# Mutational Analysis of a Minibinder against a DinB Family Protein

The target was a DinB family protein from Flavobacteriaceae. The surface covered by the binder is largely helical. At one end, R42, R65, R67 and E72 form a strongly charged patch. In the middle lie the histidines H43, H128, H131 and H132, with M39 and H40 close by. At the other end are I135 and the loop residues L32 and N33. The 65-residue binder met this surface mainly through its third helix, where acidic residues faced the arginines and leucines faced M39, L32 and I135.

Target sequence: MIKETITANFQQLKDILYQLSDEQLSRKLPVLNYSTIGMHIRHIIEFYCCLMESRTTGRVDYDSRKRDIELETRSRKCIAVLDDILDFIATNSQDFPINLKADYSLKKEDPIILSTTFYRELLYNIEHTVHHMAIIKIGIGELNDAAIRIDENFGVAVSTIRNKTICAQ

Starting design: GAEAFAEIIRTAGPDETAKQIQERVGKEYERQMAELKKNGTEKEPWDAKDAFLDALALVLLEFGQ

Backbone model:
């Protein structure tokens, strides 16, 4: 269920990435307040990469994640890393405990350390991914390129876990 | 930082539309970019960019349903 959902979402992302030129990936789009499709893809990818480091460190801190401009600007790089993430998930099929560092920055207080697990963080990242896929779909429409084919269910693929964790009314 | 975006979303008025909240988020991002540029920063402003990306996504899902 979790692995199948991630695989399905990543396949939809790869299908788009195969169709976008690097210029389209990096194009600033007024509808997205001049963010780019690539920015949202990089953001998705780097959260997963940050989580994978927790296998060895025992800790995940999304605020300290590494950044790579090529994940915003080069679709082949994005595809390669998405495949690396899928390989990691396939190899690490067992859950494991992690500490999450969280910073509620409305007040200048020390960060909070929360007990979580790899699977719980995978569920969070599924939701995070679909949120940004909805933005990416809007961006694809703004490109107004009739040659690009996007699944009408892009970013809407049913995830029984994601819908339960969003405070939708 | 991310605090400013969270505050915009937390203090959204009951009559504010998703478009109005999105505009406030976008203006805050522009303000943060201008401040960093004024301080002569040439490095990519990853924290501000990524906080903005999260806020934009949240606005579209929470208010734009």
């Amino acid at each position: 269920m979790i692995k199948e959902t991630i695989t399905a979402n990543f396949q939809q992302l790869k299908d788009i990435l195969y169709q976008l030129s690097d210029e389209q990936l990096s194009r600033k789009l007024p509808v997205l307040n001049y963010s780019t499709i690539g920015m949202h893809i990089r953001h998705i990818i780097e959260f997963y990469c940050c989580l994978m480091e927790s296998r060895t460190t025992g800790r995940v801190d999304y605020d300290s994640r590494k950044r790579d401009i090529e994940l915003e600007t080069r679709s082949r790089k994005c595809i390669a890393v998405l495949d690396d993430i899928l390989d990691f998930i396939a190899t690490n099929s067992q859950d494991f405990p992690i500490n999450l560092k969280a910073d509620y920055s409305l007040k200048k207080e020390d960060p909070i350390i929360l007990s979580t697990t790899f699977y719980r963080e995978l569920l969070y990242n599924i939701e995070h991914t679909v949120h940004h896929m909805a933005i990416i779909k809007i961006g694809i429409g703004e490109l107004n390129d009739a040659a690009i084919r996007i699944d009408e269910n892009f970013g809407v693929a049913v995830s029984t876990i994601r819908n339960k964790t969003i405070c939708a009314q | 930082g991310a605090e400013a975006f969270a505050e915009i979303i937390r203090t959204a008025g009951p009559d504010e539309t998703a478009k109005q909240i999105q505009e406030r988020v976008g203006k805050e991002y522009e303000r943060q970019m201008a401040e960093l540029k004024k301080n002569g920063t040439e490095k990519e402003p990853w924290d501000a960019k990524d906080a903005f990306l999260d806020a934009l996504a949240l606005v579209l899902l929470e208010f734009g349903q």

Structures and outcomes alike were computed, not measured: the effect of each mutation was inferred by comparing how a structure prediction model scored the interfaces. Whether any of these designs binds in reality is unknown. Each trial mutated the incumbent, the best design up to that point, which at the outset was the starting design.

## 1. W to Y at position 46

Consider the mutation W to Y at position 46, on the binder's third helix. In the incumbent, W46 lay against the target's R42, R67 and I69. The change was predicted to hurt binding badly, and the incumbent stayed. The model could no longer place the binder with confidence, so no new contacts can be read. Tyrosine is also aromatic but smaller, and may have covered this patch less well.

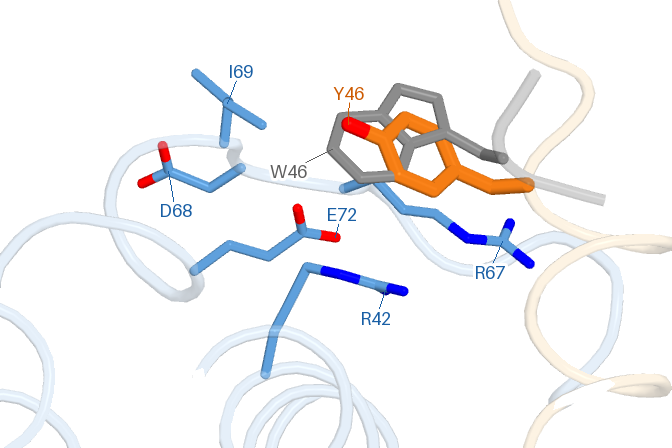
Close-up of W46Y, with the old side chain in gray, the new one in orange and target residues R42, R67, D68, I69 and E72 in blue. Each close-up shows one of several predicted models, with close polar atoms joined by dashes; only those that persist from model to model count as bonds in the text.

## 2. W to E at position 46

The same tryptophan, resting on R42, R67 and I69 of the target, was replaced by glutamate. There was reason to expect, from the computed comparison, that W to E at position 46 would make binding much weaker, so the incumbent was kept. Again no reliable placement emerged. A negative charge might have suited the two arginines, which suggests that the lost aromatic bulk mattered more.

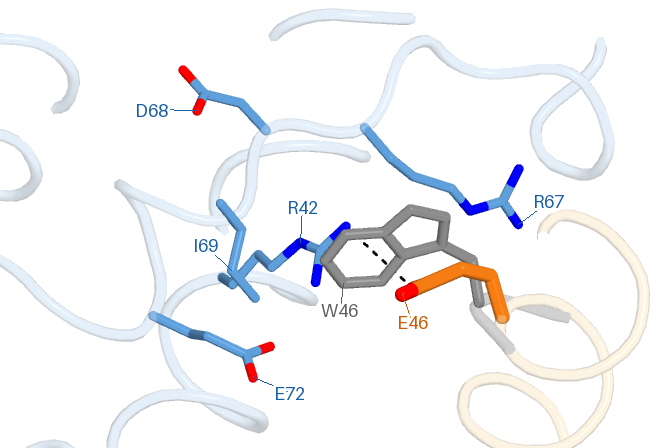
Close-up of W46E, with target residues R42, R67, D68, I69 and E72.

## 3. L to V at position 61

L61 sits near the end of the third helix, where it touched the target's H131. The model estimated that L to V at position 61 did not appreciably change binding, and the incumbent was retained. V61 still rested on H131, while the binder's A57 gained a contact with H132. Valine is smaller but equally nonpolar, so the exact size of the side chain may matter little here.

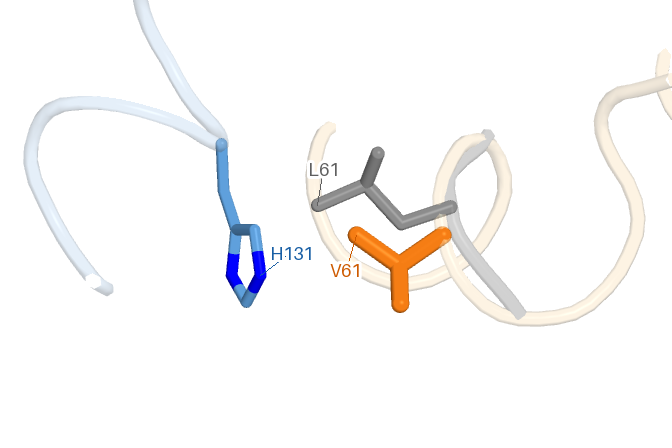
Close-up of L61V, with target residue H131.

## 4. R to L at position 10

The next mutation was R to L at position 10, on the first helix, where the arginine had no steady contact with the target. It was predicted to hurt binding, by a clear though not extreme margin, and was not carried forward. L10 made no steady contact either, and A57 of the binder again gained H132. The contacts do not explain the loss.

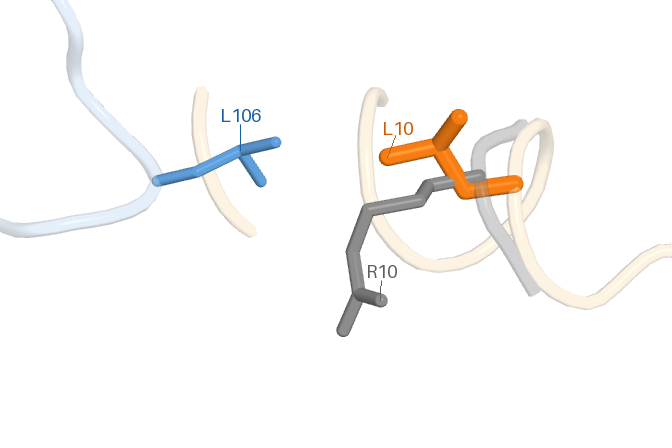
Close-up of R10L, with target residue L106.

## 5. L to N at position 60

L60, late in the third helix, packed on the target's I135. Here a polar side chain took the place of a greasy one. The comparison gave reason to expect that L to N at position 60 would make binding much stronger, and the mutant became the incumbent. N60 still lay against I135. Elsewhere, the binder's Q22 lost its hydrogen bonds to V31 and N33, and L56 moved off L32 and onto N33. These contacts do not account for the predicted gain.

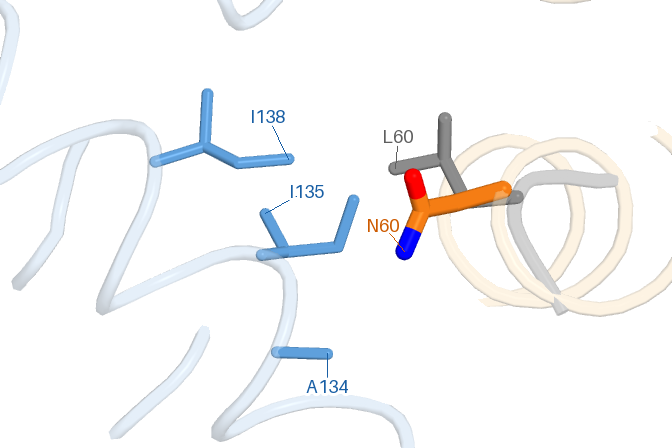
Close-up of L60N, with target residues A134, I135 and I138.

## 6. E to D at position 3

E3, near the start of the first helix, lay against the target's L106. The model estimated that E to D at position 3 left binding about the same, so the incumbent, now carrying N60, stayed in place. D3 had only marginal contact with L106 and K108. Aspartate keeps the negative charge on a shorter side chain, and the weakened contact apparently contributed little.

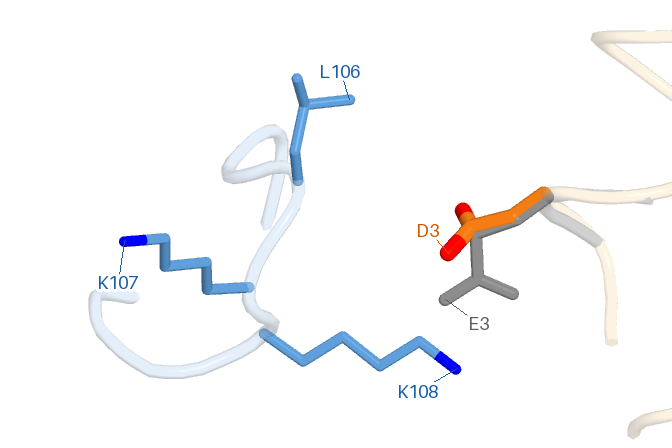
Close-up of E3D, with target residues L106, K107 and K108.

## 7. L to F at position 56

In the incumbent, L56 of the third helix packed on the target's N33. The mutation L to F at position 56 put a larger, aromatic side chain there. It was predicted to hurt binding severely, and the incumbent was unchanged. The model gave no trustworthy placement for the mutant. The added bulk of phenylalanine may not have been accommodated.

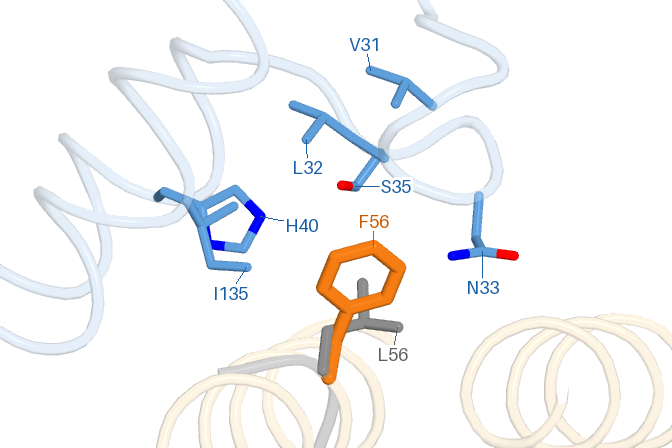
Close-up of L56F, laid onto the earlier design's pose, with target residues V31, L32, N33, S35, H40 and I135.

## 8. L to F at position 53

L53, in the middle of the third helix, packed on M39, H40 and H43 of the target. There was reason to expect from the model that L to F at position 53 would make binding much weaker, and the incumbent stood. The mutant's position on the target could not be predicted reliably. Phenylalanine is nonpolar like leucine, so its larger size is the likelier difficulty.

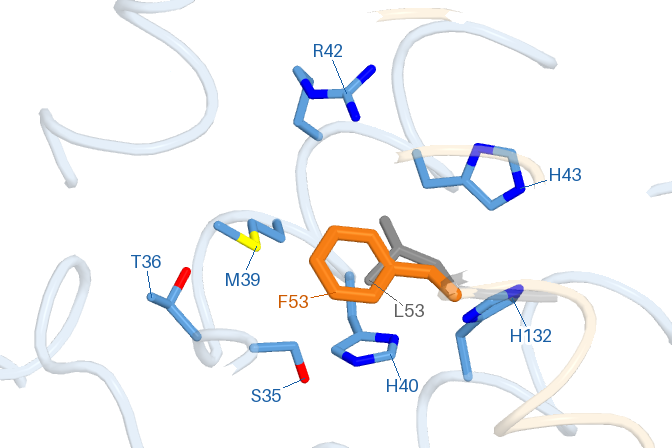
Close-up of L53F, laid onto the earlier design's pose, with target residues S35, T36, M39, H40, R42, H43 and H132.

## 9. P to K at position 45

P45 lies at the start of the third helix and had no steady contact with the target. The model estimated that P to K at position 45 boosted binding by a large margin, and the mutant became the incumbent, now carrying both K45 and N60. K45 itself made no steady contact. Elsewhere in the binder, the backbone of Q22 formed a hydrogen bond with N33, and the side chain of K43 formed one with the backbone of D63. Proline restricts the backbone, so its removal may have let neighboring residues settle differently.

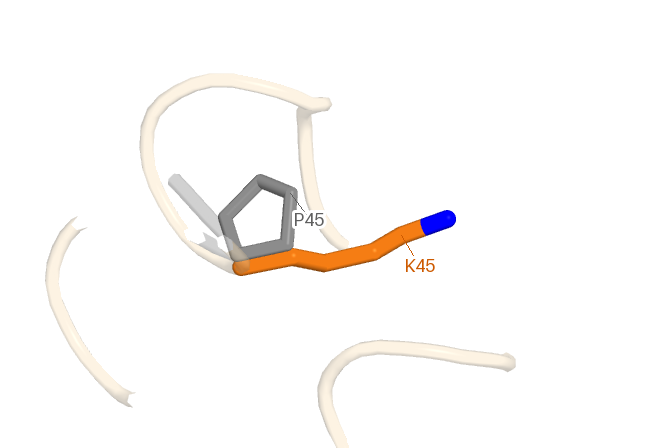
Close-up of P45K, with no target residue close enough to be drawn.

## 10. D to N at position 50

Next came D to N at position 50. D50, on the third helix, formed salt bridges with the target's R42, R65 and R67 and packed on H43, although it also sat near the like-charged E46. The mutation was predicted to hurt binding greatly, and the incumbent was kept. No dependable placement was found. Asparagine is similar in size but uncharged, so the loss of the salt bridges is a plausible cause.

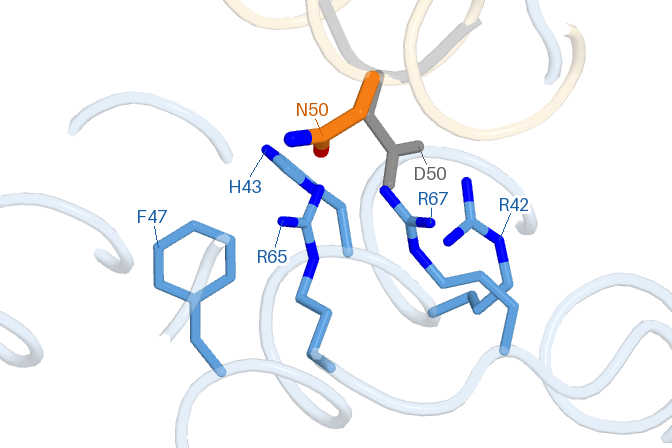
Close-up of D50N, laid onto the earlier design's pose, with target residues R42, H43, F47, R65 and R67.

## 11. A to Y at position 57

A57, on the third helix, packed on the target's H131 and H132. The computed comparison gave reason to expect that A to Y at position 57 would make binding much weaker, and the incumbent remained. Y57 did form a hydrogen bond with H131 and pack on it, but contact with H132 was lost. So were three contacts elsewhere: Q22 with N33, W46 with E72, and the packing of D54 on H43. The large side chain may have pushed the helix out of its former fit.

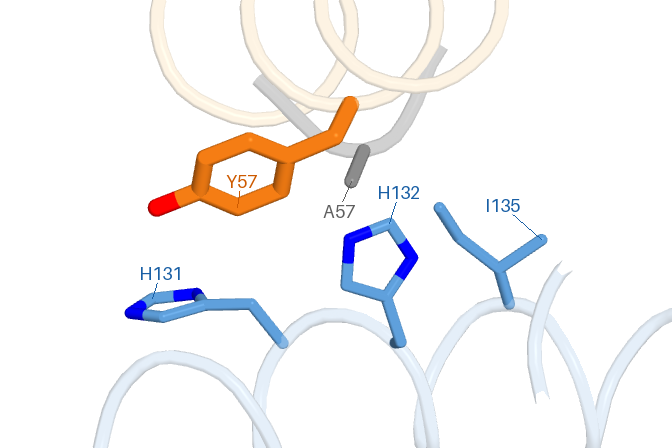
Close-up of A57Y, with target residues H131, H132 and I135.

## 12. D to L at position 54

D54, on the third helix, made hydrogen bonds with H43 and H132 of the target and packed on H43. The model estimated that D to L at position 54 strongly diminished binding, and the mutation was not carried forward. L54 had only a slight contact with H132, and W46 lost its contact with E72. Leucine's side chain cannot form hydrogen bonds, which probably left the histidines without a polar partner.

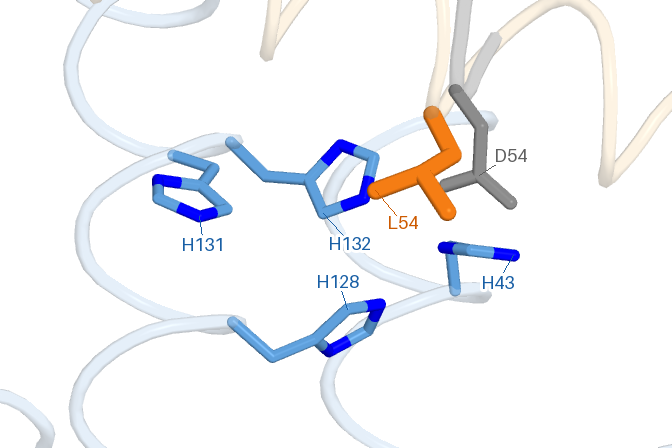
Close-up of D54L, with target residues H43, H128, H131 and H132.

## 13. A to D at position 57

Consider next A to D at position 57, where the incumbent's alanine touched H131 and H132 of the target. The change was predicted to hurt binding by a large margin, so alanine was kept. The model offered no confident placement for the mutant. Aspartate, like tyrosine, is larger than alanine, so a shortage of space would fit both results at this position.

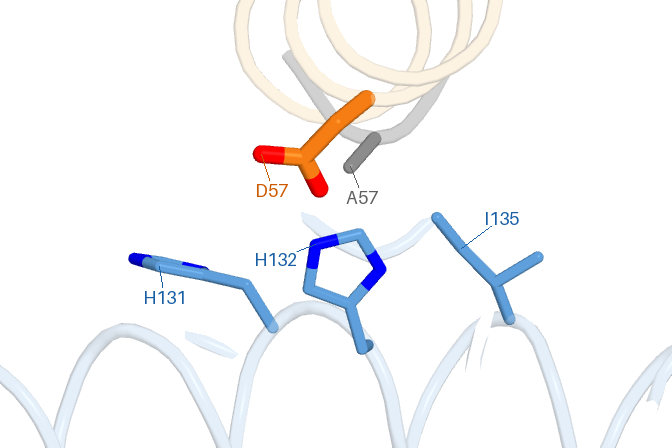
Close-up of A57D, with target residues H131, H132 and I135.

## 14. D to Y at position 47

D47, near the start of the third helix, formed a salt bridge with the target's R67. There was reason to expect from the model that D to Y at position 47 would make binding weaker, clearly but not drastically, and the incumbent stood. Y47 packed on D63 instead. D54 gained a hydrogen bond to H128, while K43 lost its bond to the backbone of D63. Tyrosine has no negative charge to offer R67, which may explain the decline.

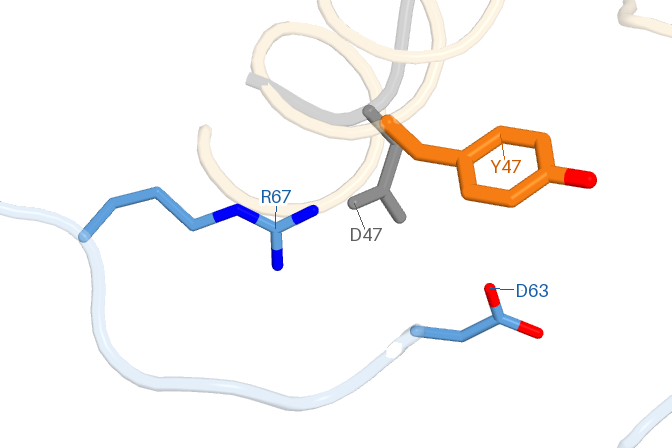
Close-up of D47Y, with target residues D63 and R67.

## 15. K to R at position 43

K43 lies at the start of the third helix, and its side chain made a hydrogen bond to the backbone of the target's D63. The model estimated that K to R at position 43 did not meaningfully change binding, so the incumbent was retained. R43 lost that bond and came close to R67, which has the same charge. The bond to D63 therefore seems to have contributed little to the prediction.

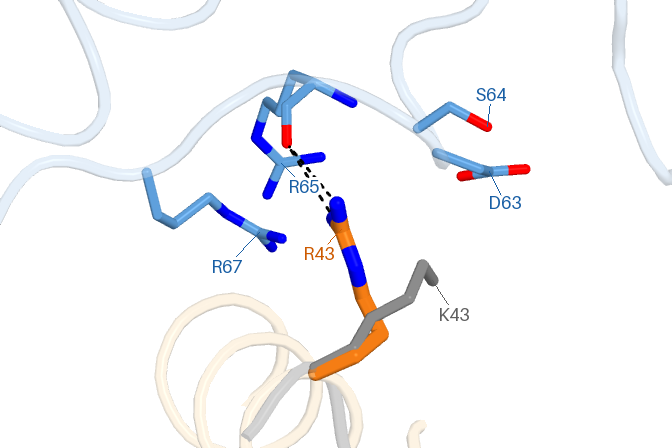
Close-up of K43R, with target residues D63, S64, R65 and R67.

## 16. L to Y at position 61

The mutation L to Y at position 61 placed a large aromatic side chain where leucine had packed on the target's H131. It was predicted to leave binding about the same, and the incumbent stayed. Y61 still packed on H131, and D54 gained a hydrogen bond to H128. The position appears to have room for a bigger side chain.

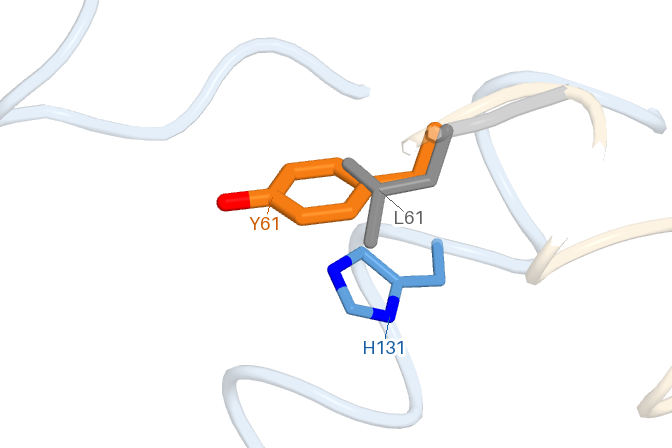
Close-up of L61Y, with target residue H131.

## 17. L to S at position 61

At the same position, the leucine resting on H131 was replaced by the small, polar serine. The comparison gave reason to expect that L to S at position 61 would make binding neither stronger nor weaker, and the incumbent was kept. S61 packed on H131 and formed a hydrogen bond with it, while D54 again gained one to H128. The new polar contact may simply have offset the lost nonpolar surface.

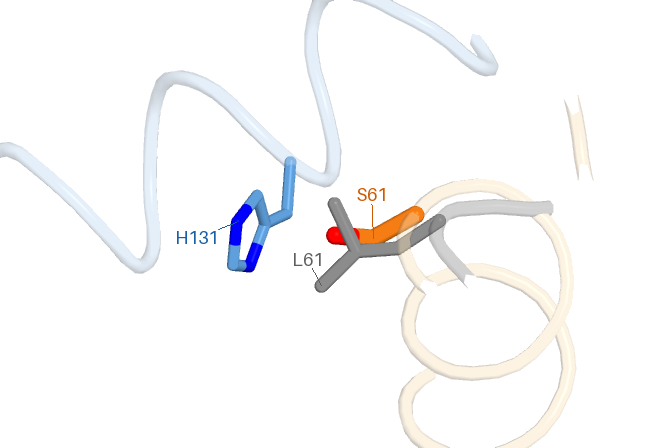
Close-up of L61S, with target residue H131.

## 18. E to A at position 23

E23, on the second helix, had only a glancing contact with the target's N33. The model estimated that E to A at position 23 did not noticeably change binding, and the incumbent remained. A23 touched N33 just as lightly. With so little contact before or after, neither the charge nor the length of glutamate seems to have mattered.

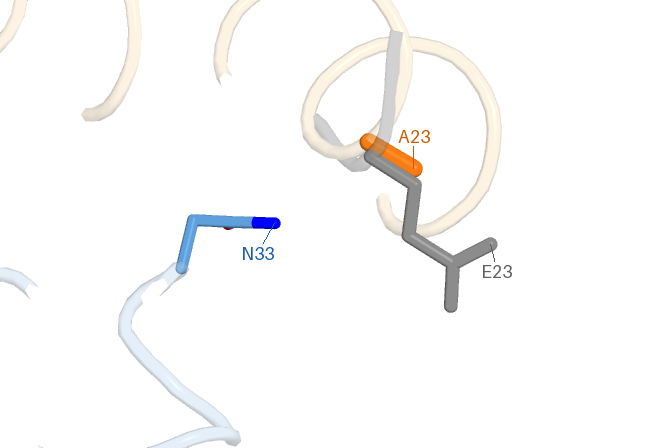
Close-up of E23A, with target residue N33.

## 19. E to Y at position 3

The last mutation was E to Y at position 3, on the first helix, where glutamate packed on the target's L106. It was predicted to make little difference to binding, so the incumbent was not replaced. Y3 also packed on L106. An aromatic ring could have offered this leucine more nonpolar surface, but the contact seems too peripheral for that to count.

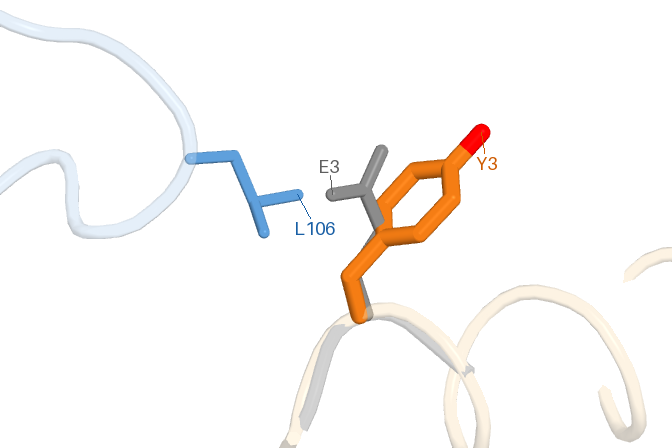
Close-up of E3Y, with target residue L106.

## The final design

The best design overall was the incumbent carrying N60 and K45, predicted to bind far better than the starting design.

Final design: GAEAFAEIIRTAGPDETAKQIQERVGKEYERQMAELKKNGTEKEKWDAKDAFLDALALVNLEFGQ

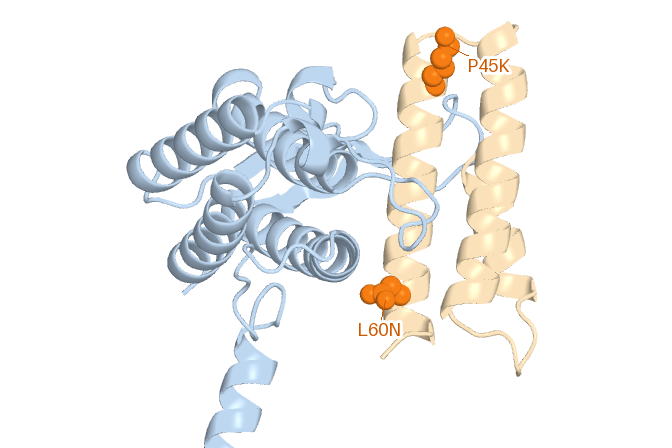
The whole final complex, with the target in pale blue, the binder in pale orange and the side chains that differ from the start shown as orange spheres.

## What this target wants from a binder

The predictions favor a third helix that matches the target's charged patch at one end and fits closely against its histidines in the middle. Facing R42, R65 and R67, the binder needs negative charge: aspartate at position 50 was strongly preferred to asparagine, and aspartate at 47 was preferred to tyrosine. Beside them, position 46 calls for tryptophan, since neither a smaller aromatic nor an acidic residue replaced it successfully.

Around the histidines, position 54 needs a side chain that can form hydrogen bonds, as aspartate does and leucine cannot. Position 57 should stay small, since both larger replacements were predicted to be far worse. At 53 and 56 the predictions favor leucine over phenylalanine, the only alternative tried at either position.

Two preferences are clear but poorly explained by contacts: asparagine over leucine at 60, and lysine over proline at 45. Arginine was also preferred to leucine at 10, although neither touched the target steadily. Positions 3, 23, 43 and 61 tolerated every change tried, which leaves them open to adjustment for other reasons. K49 and F52 also touch the target but were never varied, so their importance remains untested.

What the predictions advise against is neutralizing the acidic residues that face the arginines, shrinking the tryptophan, crowding position 57, and placing a purely nonpolar side chain at 54.